A binder facing a surface of helices must fit nonpolar side chains against exposed leucines and aromatic rings while satisfying the charged and polar groups around them. The DUSAM domain-containing protein from Cystobacterineae posed this problem for a series of nanobody variants. All structures and binding effects here were computed, and none was tested experimentally.

Target sequence: MVEDLEGDWHQLRVLDTRAQQEGTVVLDDALRTLLRRTGPSVAMTTAEVDAGLHTPEAARTLLHQMRQRVTEGSRRLGDALHRMYRLRDQGDLDGARQQMRDLLAVEVVPYYRELAQGQLADLD

Starting nanobody: QLQLVESGGGLVQAGGSMRLSCAASRNLFGIEVGWHRQAPGKQRELVAKIFNEGLSYADSVKGRFTISRDNTKNTVYLQMNSLKVEDTAVYYCAAYDLKSAQSYWGQGTQVTVSS

Here is the predicted structure of the unmutated complex.
């Protein structure tokens, strides 16, 4: 499960980087399969993914959007963890919990949500 | 168990550059890695951290330090440029496994910046 996610997200990074360098993507069956498989992991619906599979230009945009959700989600979680650690170390457990709750109010990526929920559970 | 091996510290002139390495014994997916430092008489502070592709820096090092990772080598780097005397500290690599809530620390490497 986690290793499957790591592999798919690695491929998104590789392909998005190549697409930025080349200005386009090759919209083949392998790319369609990857984007359909990874869409749920970045909280995209079947309709959102399918809409991006009509042209190479749309697929490039979709690929980049999926990659951005991974990158921005990592940044948001990392920043929230840092704030949580500081508040916890100062003895402010309510403030520490609030950092995870604030993240969960905006984060859609299931993996990042799961990690944040685990941090809340550990604070109890 | 996650083991961290730091390397790259030493003596450097102010204005110079140095790269620290933190080699991990296994894959770092789902693991937050950070560089911390402790100067004489001061509390340990976070310098930079990386979680997947997400990066963060302390204000005092922004624009001068760059954290990066090479997933094929399970290694995290801290490139330190434009070094100042106040960057003198013991630098520690630390990893936090978000799933298990376990933290792991290296033994530290001394960085000394001379004027």
């Amino acid at each position: 499960m986690v290793e499957d996610l790591e592999g798919d997200w690695h491929q998104l990074r590789v392909l998005d980087t190549r697409a930025q360098q080349e200005g386009t993507v090759v919209l083949d069956d392998a790319l369609r399969t990857l984007l359909r498989r990874t869409g749920p992991s970045v909280a995209m619906t079947t309709a959102e993914v399918d809409a991006g599979l009509h042209t190479p230009e749309a697929a490039r945009t979709l690929l980049h959007q999926m990659r951005q959700r991974v990158t921005e989600g990592s940044r948001r979680l990392g920043d929230a963890l840092h704030r949580m650690y500081r508040l916890r170390d100062q003895g402010d457990l309510d403030g520490a919990r609030q950092q995870m709750r604030d993240l969960l109010a905006v984060e859609v990526v299931p993996y990042y949500r799961e990690l944040a929920q685990g941090q809340l559970a550990d604070l109890d | 168990q996650l083991q961290l091996v730091e390397s790259g510290g030493g003596l450097v002139q102010a204005g110079g550059s140095m790269r620290l390495s933190c080699a991990a014994s296994r894959n770092l997916f789902g693991i937050e890695v950070g560089w911390h430092r402790q100067a004489p008489g001061k509390q340990r502070e976070l310098v930079a951290k990386i979680f997947n592709e997400g990066l963060s820096y302390a204000d005092s090092v922004k624009g001068r330090f760059t954290i990066s990772r090479d997933n094929t080598k399970n290694t995290v780097y801290l490139q330190m440029n434009s070094l100042k005397v106040e960057d003198t500290a013991v630098y520690y690599c630390a990893a936090y496994d978000l799933k298990s809530a376990q933290s792991y620390w290296g033994q530290g490497t001394q960085v000394t910046v001379s004027s």

Residues were numbered sequentially along each chain, without an antibody scheme. Each round modified the best design so far, called the reference, which was initially the starting nanobody.

Round 1 made F29Y+E53K. The binder's F29, in CDR1, lay against target V2, L5, E6, W9 and Y111; its E53, in CDR2, formed salt bridges with target R13 and R67. In the reference, the pair shifted predicted binding very unfavorably. No reliable pose emerged. Lysine may have been repelled by the arginines, although its effect was not isolated.

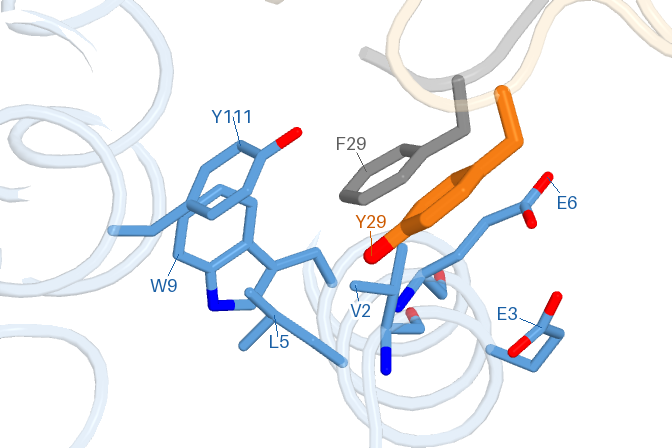
F29Y overlaid on the earlier pose near target L5, W9 and Y111, with the old side chain gray, the new one orange and target residues blue. Throughout, dashed lines are the polar contacts of just the one model drawn; the description keeps to bonds found in a majority of the models.

Round 2 tested E53A, at the glutamate that also hydrogen-bonded to target T71. The computed outcome against the reference was a large loss. Again the binder could not be placed with confidence, suggesting that the carboxylate helped to position CDR2.

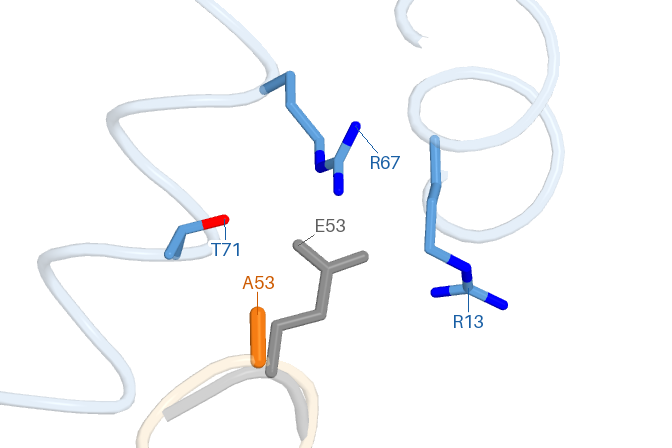
E53A overlaid on the earlier pose beside target R13, R67 and T71.

Round 3 introduced S56Y at a CDR2 serine with no consistent target contact. On this prediction, binding would be much stronger. The tyrosine rested against target H82, which binder K49 stopped packing against, and the meeting of rings probably buried more surface. This variant became the reference.

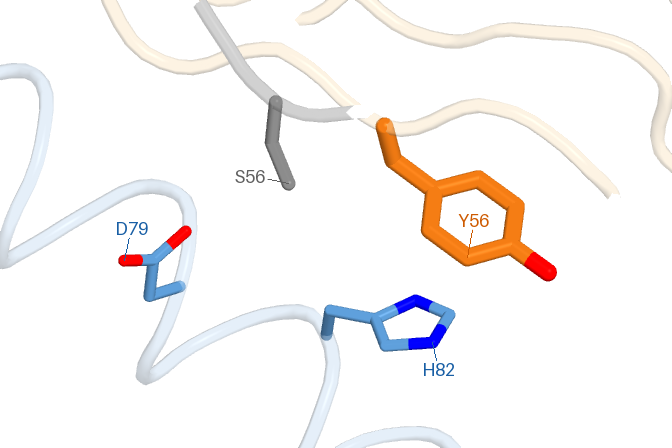
S56Y beside target D79 and H82.

Round 4 applied F29M to the ring lying against target W9 and its neighbors. Placed in the reference, it moved modeled binding sharply downward. Methionine reached the same target residues, so the contacts did not explain the result; perhaps a rigid phenyl ring fitted better than a flexible chain.

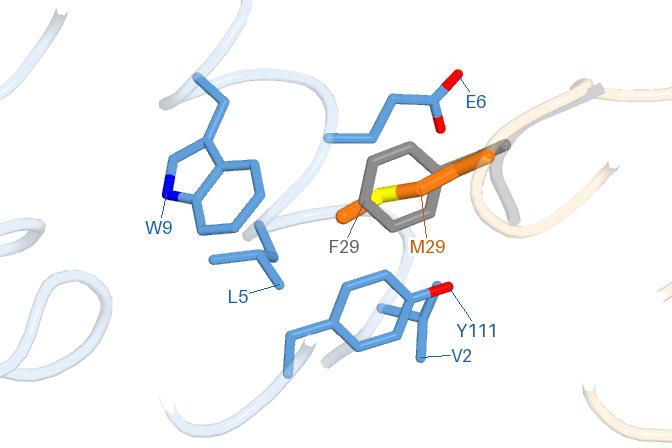
F29M among target V2, L5, E6, W9 and Y111.

Round 5 combined N52G+A101V. In CDR2, N52 grazed target R13 and S74; in CDR3, A101 grazed target D122. Relative to the reference, the predicted outcome was a gain. Valine packed against D122, while glycine stayed at the edge of S74 and binder E53 lost its salt bridge to R13. Added packing or a less crowded loop could have helped, and both substitutions were carried forward.

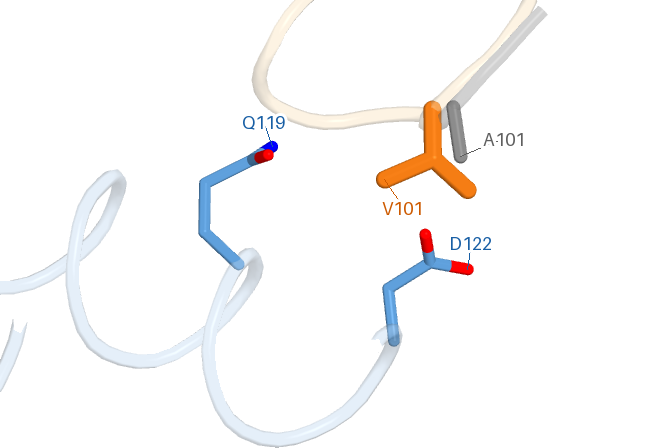
A101V near target Q119 and D122.

Round 6 made F29M+L98F. F29 occupied its patch around target W9, while L98, in CDR3, touched target L81 and L115 and hydrogen-bonded through its backbone to Q119. Binding was predicted to be far weaker. The binder changed pose, bringing M29 to target Y85 and F98 to target S74, L77, Y112 and L115, which suggested that the original fit no longer suited it.

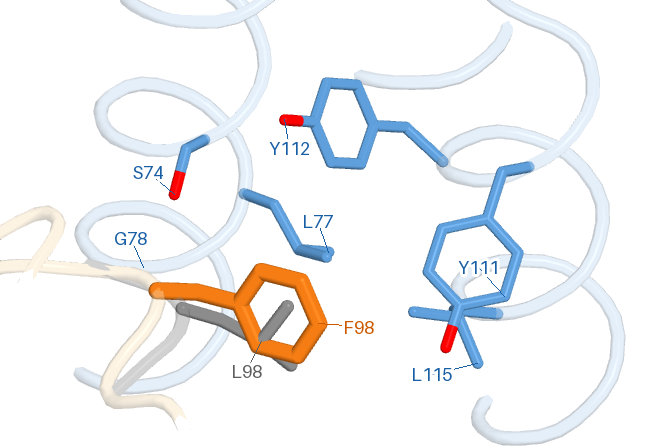
L98F near target S74, L77, Y112 and L115, with the old binder overlaid on the new pose.

Round 7 introduced G54S at a CDR2 glycine that only skimmed target S74, R75, G78 and D79. In the reference, it shifted computed binding favorably. Serine packed against R75 and G78 and hydrogen-bonded to the side chain and backbone of D79, apparently using polar partners beyond glycine's reach. It joined the reference.

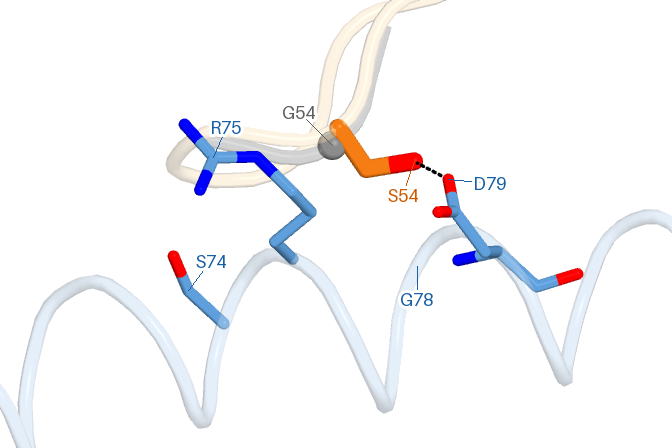
G54S beside target R75, G78 and D79.

Round 8 tried G52A, where glycine lightly touched target S74. The modeled outcome against the reference was a loss. Alanine gained only a glancing contact with target R13, and binder E53 traded packing on target R75 for a hydrogen bond to S74. Even a methyl group may have disturbed the loop.

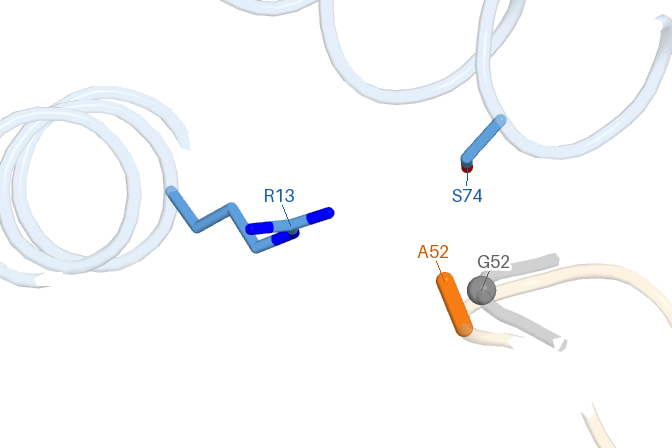
G52A near target R13 and S74.

Round 9 paired Y56S+L98F, changing the binder's contacts with target H82 and with L81 and L115, respectively. On this prediction, binding would be much weaker. Serine still touched H82, but phenylalanine left L115 for target Y85, and binder E32 lost its hold on Y85. The bulkier ring may have displaced E32, though removing the tyrosine probably also mattered.

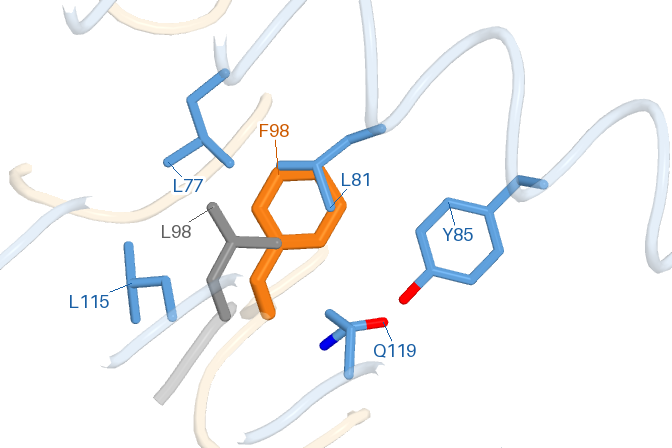
L98F among target L81, Y85 and L115.

Round 10 made F29Y+E32Y in CDR1, where F29 met the target's W9 patch and E32 packed against and hydrogen-bonded to target Y85. Together they shifted the reference's predicted binding unfavorably. Y29 lost target V2, and Y32 exchanged the Y85 hydrogen bond for one to the backbone of target G78 while touching L81. Either loss could have outweighed the new contacts.

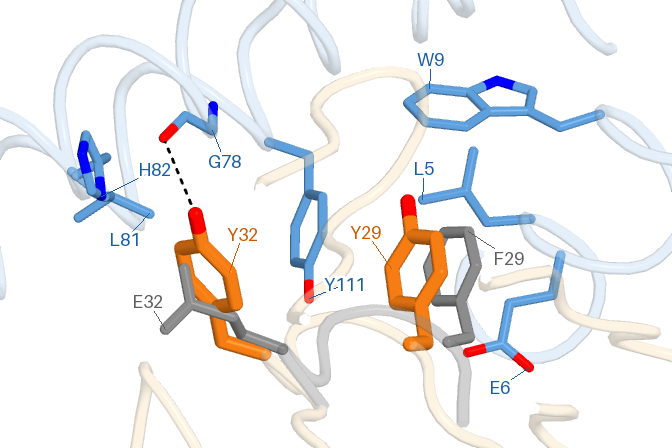
F29Y+E32Y with target W9, G78, L81 and Y111.

Round 11 tested F29H+F51L, altering the ring beside target W9 and a CDR2 ring lying on target S74, L77 and G78. Compared with the reference, the computed result was a large loss. No dependable pose remained. Both replacements were smaller, and histidine more polar, so poorer nonpolar packing was a plausible cause.

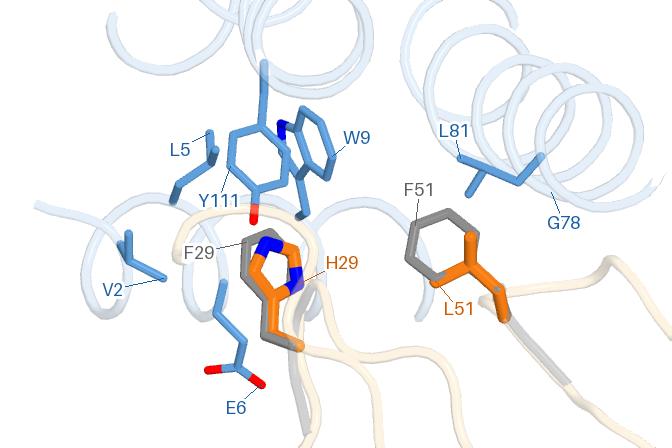
F29H+F51L overlaid on the earlier pose near target W9, G78, L81 and Y111.

Round 12 introduced G30D+G52S at binder glycines that brushed target Y111 and S74, respectively. Binding was expected to be far weaker. D30 nevertheless hydrogen-bonded to Y111, and S52 to target R13 and S74, while binder E53 lost its backbone bond to S74 and its packing on R75. The new bonds may not have repaid the costs of shedding water and rearranging the loops.

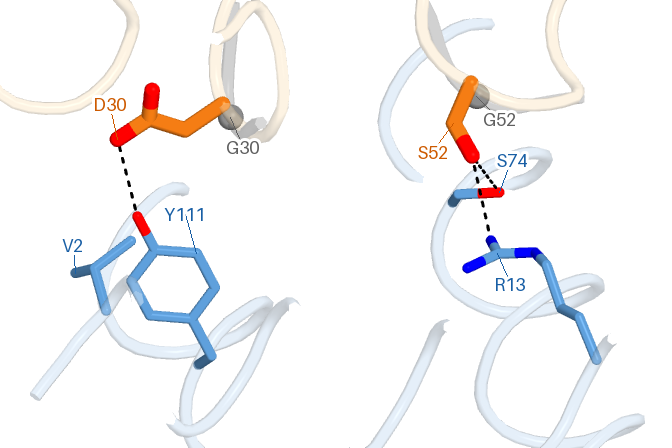
G30D+G52S with target V2, R13, S74 and Y111.

Round 13 combined E53D+L98F. By then E53 touched target T71 and S74 and formed a salt bridge with R75; L98 still lay on target L81 and L115. In the reference, the pair shifted modeled binding very unfavorably. The shorter acid paired with target R13 instead, and F98 again left L115 for Y85 as binder E32 lost contact there. The repetition cast suspicion on phenylalanine without isolating it.

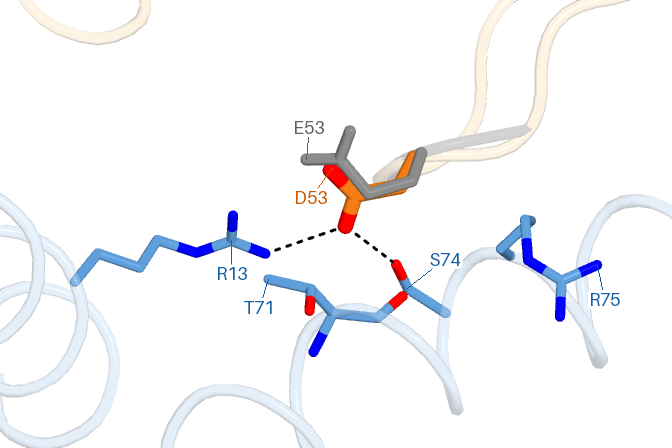
E53D among target R13, T71, S74 and R75.

Round 14 tried V101N at the valine resting on target D122. The predicted outcome against the reference was a wash. Asparagine kept that contact and added a hydrogen bond to target Q119, which perhaps merely replaced one to water. Valine was retained.

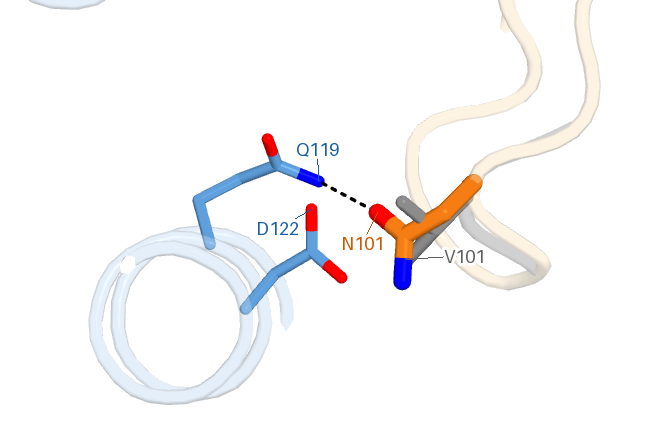
V101N beside target Q119 and D122.

Round 15 made G52N+S54G, where G52 skimmed target S74 and S54 bonded to target D79. On this prediction, binding would be weaker. The D79 hydrogen bonds disappeared and asparagine made only marginal contacts, consistent with a useful role for the serine hydroxyl.

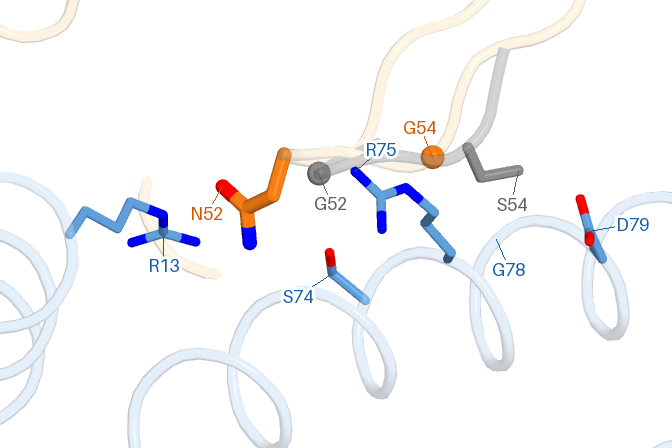
G52N+S54G near target R13, S74, R75 and D79.

Round 16 paired E32D+G52N, changing the glutamate bonded to target Y85 and the glycine near target S74. Placed in the reference, they lowered computed binding greatly. D32 hydrogen-bonded to target H82 and Y85, and N52 to S74, but binder F51 and E53 lost their S74 contacts and K49 its bond to H82. The new interactions seemed to come at their neighbors' expense.

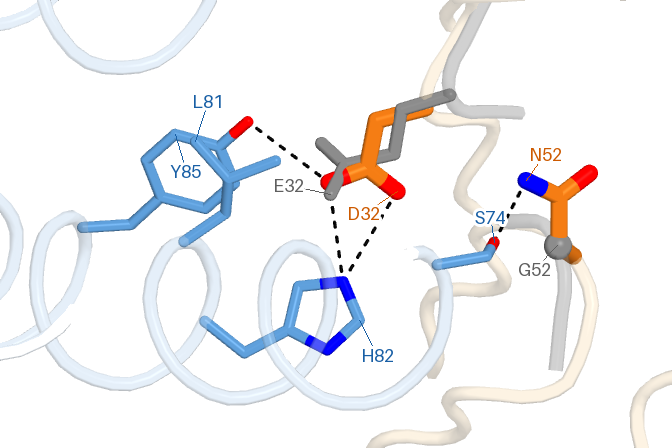
E32D+G52N with target S74, H82 and Y85.

Round 17 introduced F51R+L98D at binder side chains covering target L77 and target L81 and L115, respectively. The modeled outcome against the reference was a large loss. The pose became uncertain, plausibly because charged groups are costly to bury against leucines.

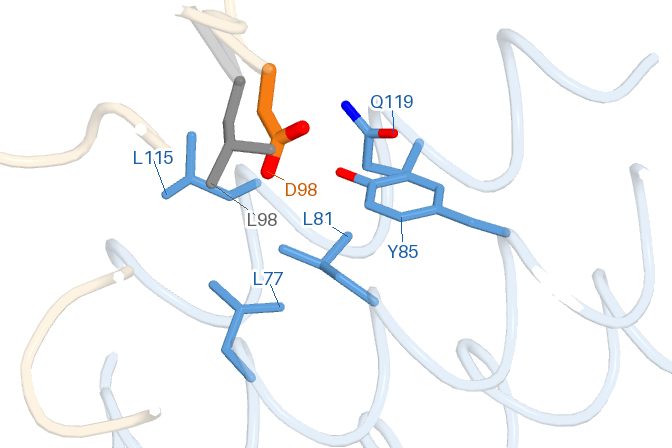
L98D overlaid on the earlier pose near target L77, L81 and L115.

The best design was the reference established in round 7, carrying N52G+G54S+S56Y+A101V. It had a confidently modeled interface and was predicted to bind far better than the start.

Its sequence: QLQLVESGGGLVQAGGSMRLSCAASRNLFGIEVGWHRQAPGKQRELVAKIFGESLYYADSVKGRFTISRDNTKNTVYLQMNSLKVEDTAVYYCAAYDLKSVQSYWGQGTQVTVSS

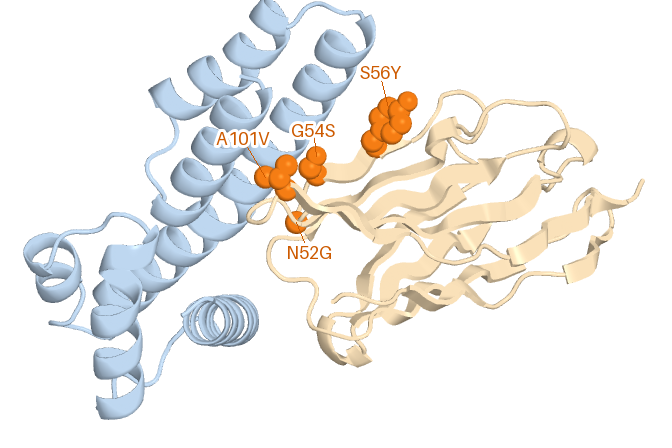
The final complex, with the target pale blue, the binder pale orange and side chains differing from the start as orange spheres.

The predictions favored a binder with three nonpolar anchors: phenylalanine at 29 against target W9 and Y111, phenylalanine at 51 against L77, and leucine at 98 against L81 and L115, although the last two were varied only alongside other substitutions. Around these, they favored glutamate at 53 near the target's arginines, serine at 54 for target D79, tyrosine at 56 for target H82, glycine at 52 and, less certainly, glutamate at 32 for target Y85. Position 101 accepted valine or asparagine. They argued against charging or reshaping the anchors, removing the acid at 53, and adding hydrogen bonds that cost neighboring residues their contacts.